Substitutions in a minibinder against a plant lipid transfer protein family member

The binder covered a long stretch of its target's surface: a hydrophobic helix near the N terminus, an asparagine-rich linker, and a helical face mixing polar and nonpolar side chains. The target was a bifunctional inhibitor/plant lipid transfer protein/seed storage helical domain-containing protein from flowering plants (Mesangiospermae), and the binder had 87 residues arranged in two long helices.

Target sequence: MAMYFNTNILLLAFFAITGILFSGNNNNNMVVGDDCQGDMQGLVAQCSMYVQKGMPKMNPSQQCCSVIQKADMPCVCQHMTADVEKMIDMDKVIFVAQYCGRPVAPGTTCGSYTVPSPPTIA

Starting binder sequence: PSLKEIITRMFRKHLRAMLRRSFSKIRSIINSLKKVEKQEKEAGGANAANFELQKMIIRHMIKEQTKKMMRQLRIKLSAFSLLMKLL

Folding the sequences together gives this model.
């Protein structure tokens, strides 16, 4: 078998491979997107009833708002899937966020959901 | 010890730590499901739709976290295999 000794390719491959091998484990606390599991569990426990389909809109509790104010929302949204979006009422999610002091601007995306623009007044 | 042995030792330690953290996260999510099931039993049928919603989301979280762990494992094992071939 022919051996290919190309120093530049070997060095690039070595640095790329070692980066892949050791990424995500050298940092105990600074991984964005993977450290919001507790936030998601808290949101389910404290806020799910306020975003449930088929129920009247309700003002969220202080406990729910506390979780929302502390949560890493970009991380939570990165873990939002279409399956979860089908399970909850996304209009109520926007209402709850606004009520708790974290309003969501129109055009903001969370998973596959995009916050709609307000209707234009005719 | 050879370069291969040093890298293998470092990789094994890194992989073990990654798996330990991933399983700890999954265990925490499973415990939250058990907590919801206990709360549902204590409620005696009240708020059944909300408990089903919580359980559905938590089961989804378990599935997604498991997929993420397996994806990372496959990527790291493939990268290690390739590095060993280059050495």

All structures and binding outcomes here were computed, and none was measured. Each round made one or more substitutions in the current lead, the best binder found up to that point, and compared the variant with it.

Round 1. The Phe80Tyr variant had a predicted affinity similar to that of the starting design. Phe80, on the binder's second helix, only grazed target Leu21, and tyrosine did the same. The added hydroxyl found no steady partner, which suggested that this position lay at the margin of the interface. The starting design remained the lead.

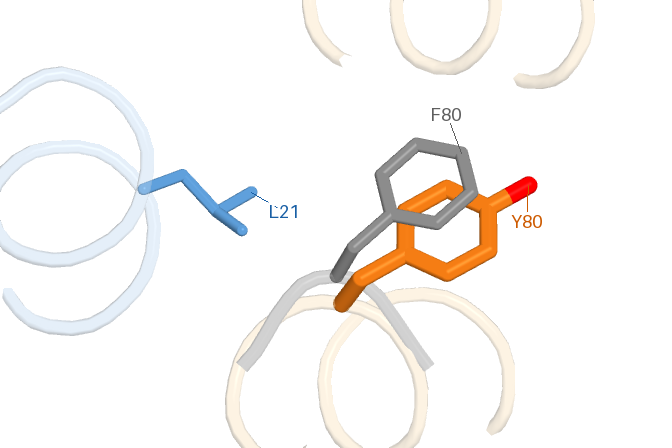
Phe80Tyr beside target Leu21, with the old side chain in gray, the new one in orange and the target in blue. Throughout, dashed lines are the polar contacts of just the one model drawn; some don't hold up in repeat predictions, and the text doesn't count them.

Round 2. For Arg21Leu + Ser28Tyr, the prediction was no real difference. On the binder's first helix, Arg21 had hydrogen-bonded to target Asn25, whereas leucine rested against target Met30. Ser28 had hardly reached target Gln41, while the larger tyrosine spread over target Val32, Gly33, Gln37, Gly38 and Gln41. The new packing may have offset the lost hydrogen bond, but the two effects could not be separated. Neither substitution was kept.

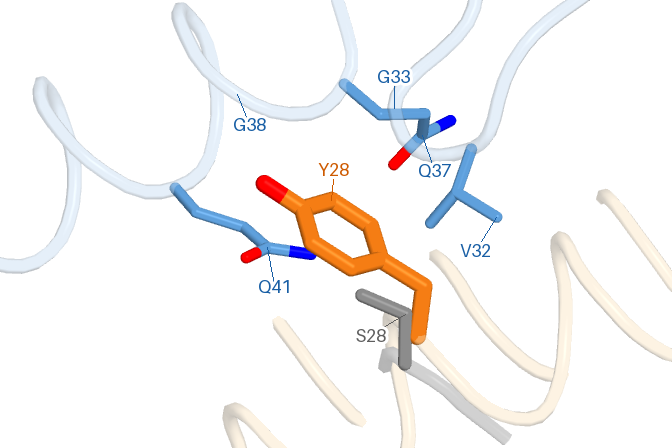
Ser28Tyr with target Val32, Gly33, Gln37, Gly38 and Gln41.

Round 3. Carrying Gln65Arg, the binder was predicted to bind more strongly than the current lead. Gln65, on the second helix, had only brushed target Gln37, but the longer arginine hydrogen-bonded to it. Binder Ser28 and Ser32 also gained hydrogen bonds to target Gln41, and binder Asn50 traded one with target Gln52 for one with the backbone of target Met49. A long, positive donor plausibly suited this polar patch near target Asp34 and Asp35. This variant became the lead.

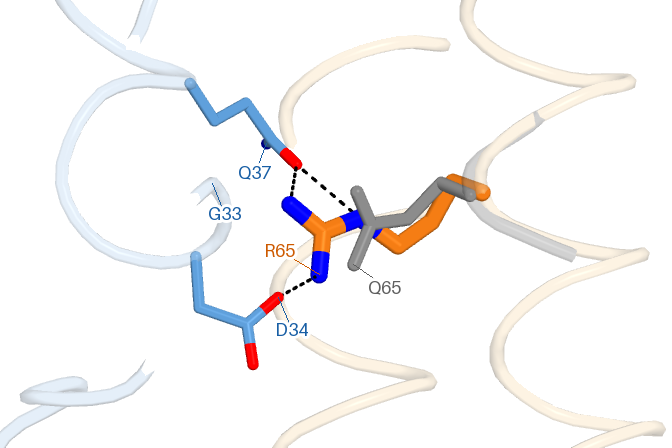
Gln65Arg with target Gly33, Asp34 and Gln37.

Round 4. The Leu53Glu variant was modelled as a far worse binder than the current lead. Leu53, on the second helix, had nestled among target Ser48, Gln52, Met87 and Ile88, and glutamate kept only the contact with Gln52. The likely cost was twofold: hydrophobic packing was lost, and a charge was placed beside nonpolar side chains that could not compensate for its loss of water. Leucine stayed.

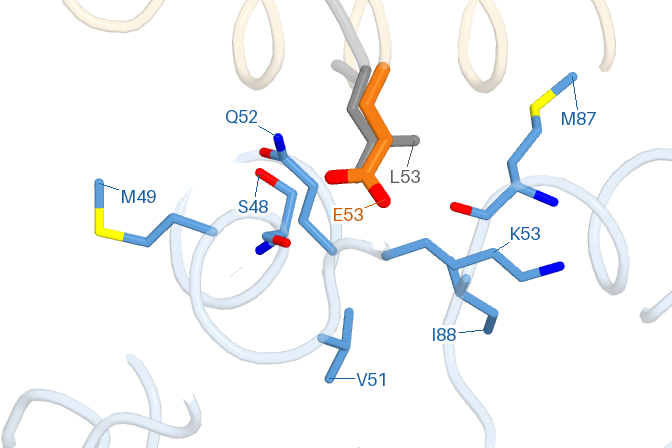
Leu53Glu among target residues including Ser48, Gln52, Met87 and Ile88.

Round 5. For Arg65Lys, the computed verdict was neutral. Lysine preserved the hydrogen bond to target Gln37, although binder Ser28 and Gln54 lost hydrogen bonds to target Gln41 and Ser48, respectively. Taken with round 3, this suggested that position 65 benefited from a long, positively charged donor and did not specifically need arginine. The lead kept Arg65.

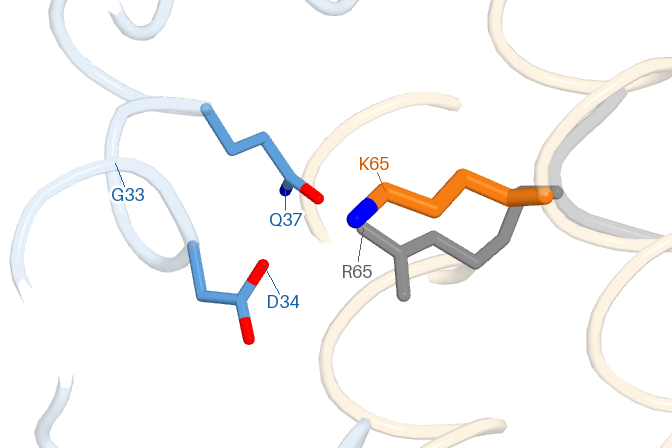
Arg65Lys with target Gly33, Asp34 and Gln37.

Round 6. With Ser28Leu + Lys68Thr + Ala79Tyr, the binder was expected to grip the target less well. Leucine at 28 kept a backbone hydrogen bond to target Gln41 but could not replace the one from the serine side chain. Lys68 had formed a salt bridge with target Asp34, while the short, neutral threonine made no lasting contact. Ala79 had fitted against target Ile20 and Leu21, and the bulky tyrosine met only Ile20. Any of these losses could have contributed, and the set was dropped.

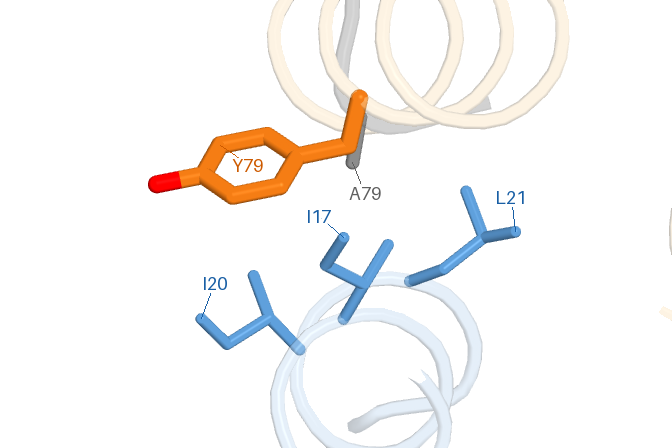
Ala79Tyr with target Ile17, Ile20 and Leu21.

Round 7. The Leu53Val + Met61Ile + Leu83Val variant had a much lower predicted affinity than the current lead. Along the second helix, Leu53 had occupied the site by target Met87 and Ile88, Met61 had touched target Met40, and Leu83 had lain against target Phe14 and Ile17. The variant could not be placed reliably on the target, so its contacts were unknown. The replacements were still hydrophobic, but their shorter, beta-branched side chains may have reached less far and suited a helix less well. No single one could be blamed, and none was kept.

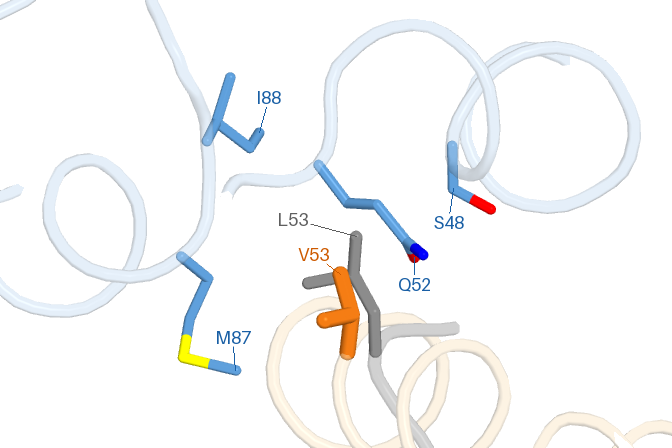
Leu53Val with target Ser48, Gln52, Met87 and Ile88.

Round 8. For Ile57Gln, the computed call was far worse. Ile57, a turn along the helix from binder Leu53, had pressed against target Val44, and with glutamine the predicted binding arrangement became uncertain. The surroundings, including target Met40, Val84 and Met87, were largely nonpolar, so an amide probably had few partners for its hydrogen-bonding groups. Isoleucine was retained.

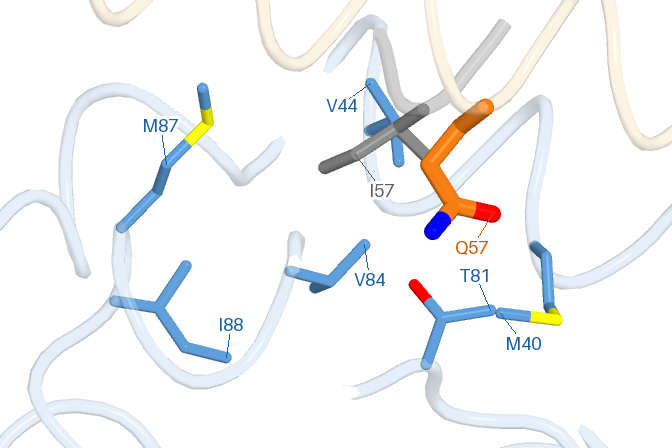
Ile57Gln with target Met40, Val44, Thr81, Val84, Met87 and Ile88.

Round 9. Carrying Ser32Lys, the binder was predicted to be much weaker than the current lead. Ser32, on the first helix, had hydrogen-bonded to target Gln41, and the lysine variant gave no trustworthy model of the complex. A charge may have been poorly tolerated at this spot, though there were no reliable new contacts to test that idea. The substitution was discarded.

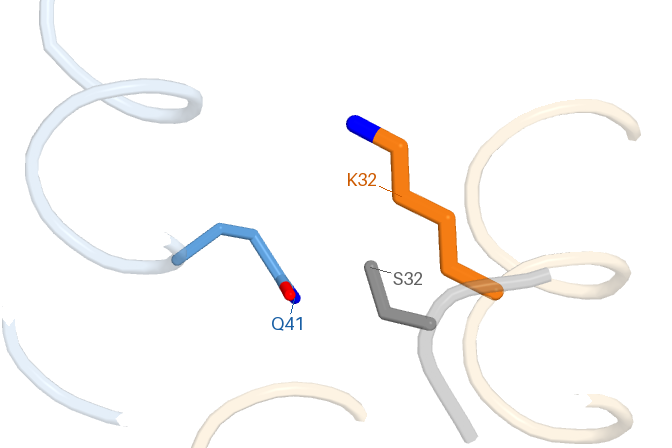
Ser32Lys beside target Gln41.

Round 10. The Phe11Tyr variant was computed to be about as good a binder as the current lead. Both rings, early in the first helix, lay against target Leu21. The shared aromatic ring apparently supplied the contact, with room for a hydroxyl but no reward for it. The lead was unchanged.

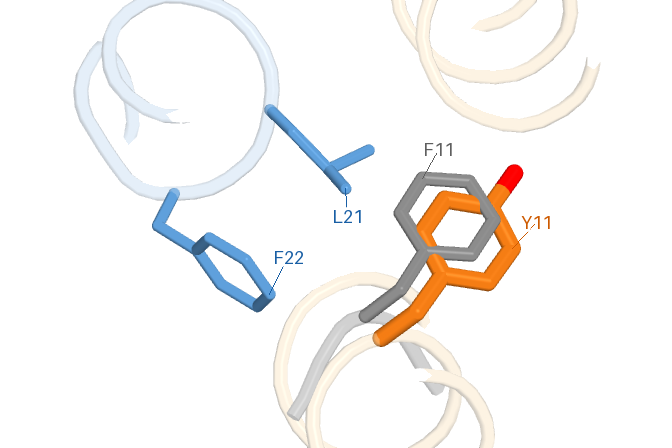
Phe11Tyr with target Leu21 and Phe22.

Round 11. For Met10Ile + Gln54Phe, the predicted verdict was strongly unfavorable. Met10 had leaned on target Phe22, while Gln54 had both touched target Val44 and hydrogen-bonded to target Ser48. No dependable placement emerged for the variant. Phenylalanine could not make that hydrogen bond and may have crowded the site, and isoleucine lacked methionine's reach, so either could have been responsible. Both were dropped.

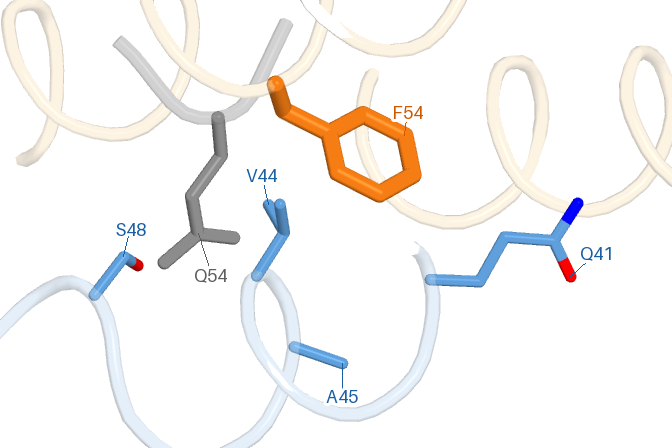
Gln54Phe with target Gln41, Val44, Ala45 and Ser48.

Round 12. With Ser32Phe + Leu83Met, the modelled binder gripped the target better. Phenylalanine gave up serine's hydrogen bond to target Gln41 but covered target Gln41, Val44 and Ala45. Methionine kept leucine's contacts with target Phe14 and Ile17 and also reached target Thr18 and Leu21. Elsewhere, binder Gln54 gained a hydrogen bond to the backbone of target Val44. Broader nonpolar packing was a plausible explanation, although the credit could not be divided. The fit of phenylalanine also suggested that size alone had not been lysine's problem in round 9. Both substitutions entered the lead.

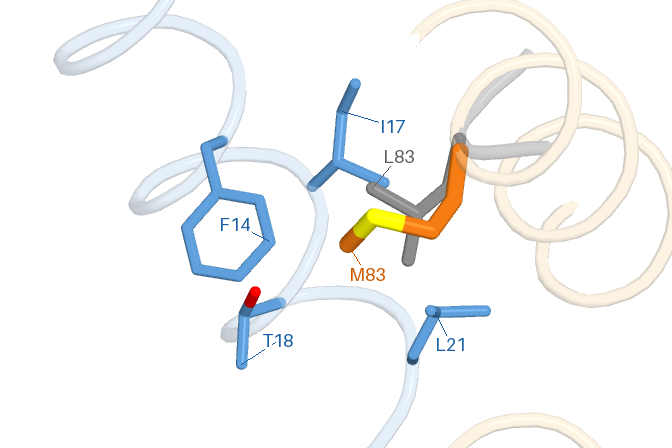
Leu83Met with target Phe14, Ile17, Thr18 and Leu21.

Round 13. The Glu42Lys variant was similar to the current lead in predicted affinity. Neither side chain at this first-helix position made a persistent contact with the target. Reversing the charge probably mattered little because it lay away from the interface. Glu42 stayed.

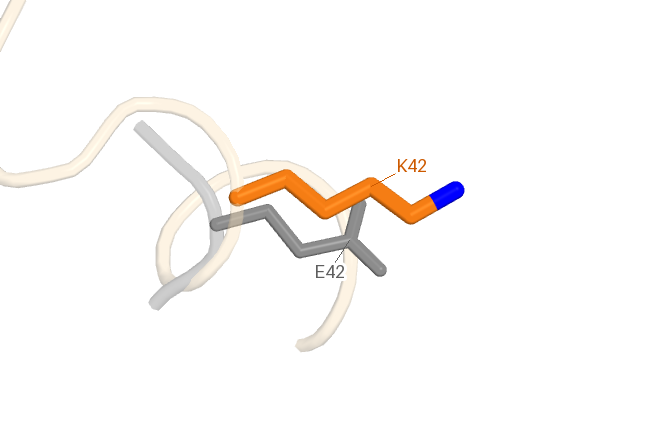
Glu42Lys, with no target residue close enough to be drawn.

Round 14. For Ser22Gln + Ile29Leu + Leu87Gln, the computed call was better. Ile29, on the first helix, had touched target Gln37, and leucine extended that contact to target Gln41. Binder Met61 also settled against target Met40. Binder positions 22 and 87 had no steady contact with the target before or after. Leucine's different branching may have improved the fit, but it was not tested alone, and indirect effects of the glutamines remained possible. All three were carried forward.

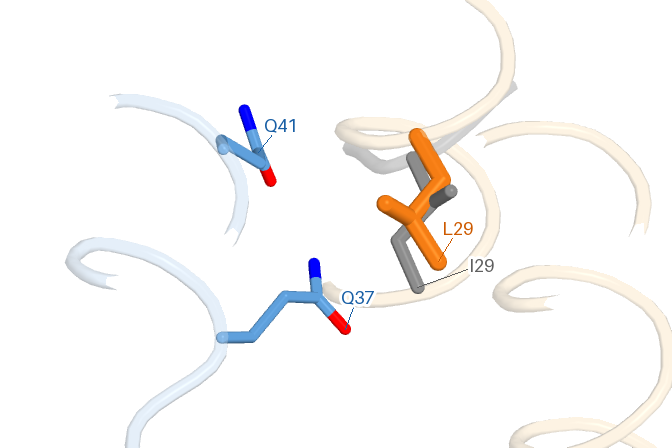
Ile29Leu with target Gln37 and Gln41.

Round 15. Carrying Lys25Tyr + Phe80Ser, the binder was expected to bind much like the current lead. Lys25 had formed a salt bridge with target Asp35. Tyrosine lost this, kept the backbone hydrogen bond to target Gln37 and lay against that residue, perhaps in compensation. Serine at 80 gave up only a glancing contact with target Leu21, consistent with the marginal role seen in round 1. Neither was adopted.

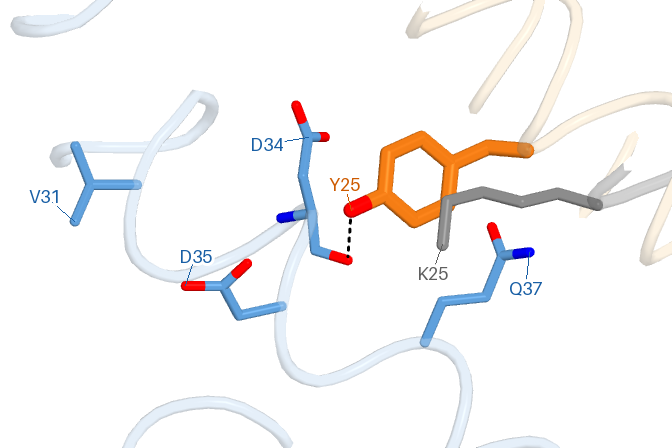
Lys25Tyr with target Val31, Asp34, Asp35 and Gln37.

Round 16. The Ile75Val variant was modelled as an equally good binder. Isoleucine and valine both just skimmed target Ile20 from the second helix, so trimming the side chain presumably removed little useful packing. The lead kept Ile75.

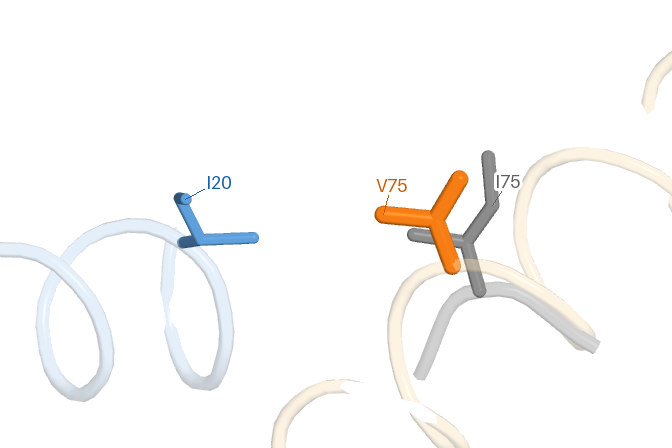
Ile75Val beside target Ile20.

Round 17. For Phe11Tyr + Arg21His, the predicted verdict was neutral. Tyrosine again preserved the contact with target Leu21. Arg21 had hydrogen-bonded to the backbone of target Asn25 and run along target Asn26, Asn27 and Asn28, whereas histidine rested on target Met30, as leucine had in round 2. This part of the target seemed to accept several kinds of side chain. The lead stood.

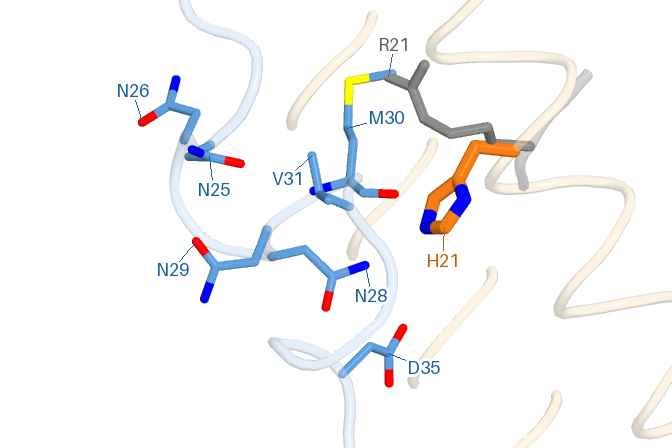
Arg21His with target residues including Asn25, Asn26, Asn28 and Met30.

Round 18. With Phe32Tyr + Phe80Trp, the binder's predicted grip was worse. Tyrosine made hydrogen bonds to the backbone of target Gln41 and Ala45 but lost phenylalanine's packing against Ala45. Tryptophan made firmer contact with target Leu21 than Phe80 had. Meanwhile, binder Ser28 lost its hydrogen bond to target Gln41, and binder Gln54 lost those to target Val44 and Ser48. Accommodating the hydroxyl may have disturbed this network, though tryptophan's bulk could not be ruled out. Neither was kept.

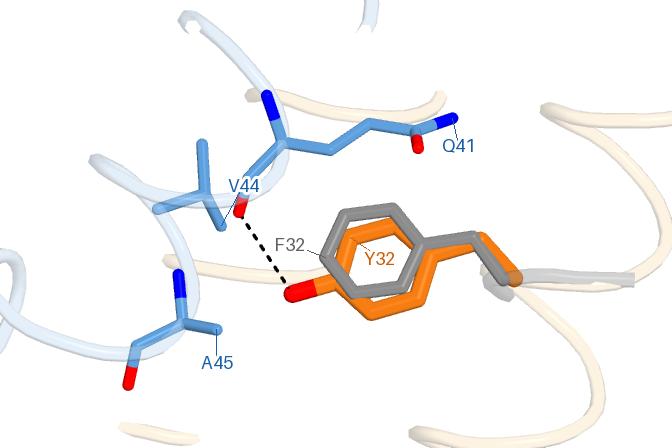
Phe32Tyr with target Gln41, Val44 and Ala45.

The best design was the lead from round 14, carrying Ser22Gln + Ile29Leu + Ser32Phe + Gln65Arg + Leu83Met + Leu87Gln. It was predicted to bind far better than the starting design, with a confidently modelled interface.

Final binder sequence: PSLKEIITRMFRKHLRAMLRRQFSKIRSLINFLKKVEKQEKEAGGANAANFELQKMIIRHMIKERTKKMMRQLRIKLSAFSLMMKLQ

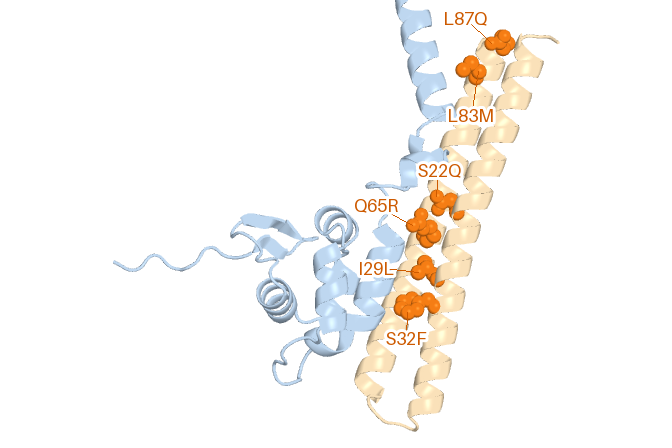
The final complex, with the target in pale blue, the binder in pale orange and the side chains that differ from the start as orange spheres.

For this target, the predictions favored a hydrophobic center, with binder Leu53 against target Met87 and Ile88, and binder Ile57 against target Val44. The best design extended this with Leu29 and Phe32 over the target helix running from Gln37 to Ala45. It covered the target's N-terminal helix with nonpolar side chains at binder positions 10, 11, 79, 82 and 83. Around this packing, the models favored a long, positive donor at binder position 65 for target Gln37, and retained hydrogen bonds from binder Ser28 and Gln54 to target Gln41 and Ser48.

The clearest things to avoid were glutamate at binder position 53, glutamine at 57 and lysine at 32, each of which alone sharply lowered predicted binding. Combinations that shortened the hydrophobic contact residues or replaced the donors at 54 or 68 also fared poorly. Binder positions 21, 25, 42 and 75 appeared tolerant of the substitutions tried, and added contacts did not by themselves ensure a better prediction.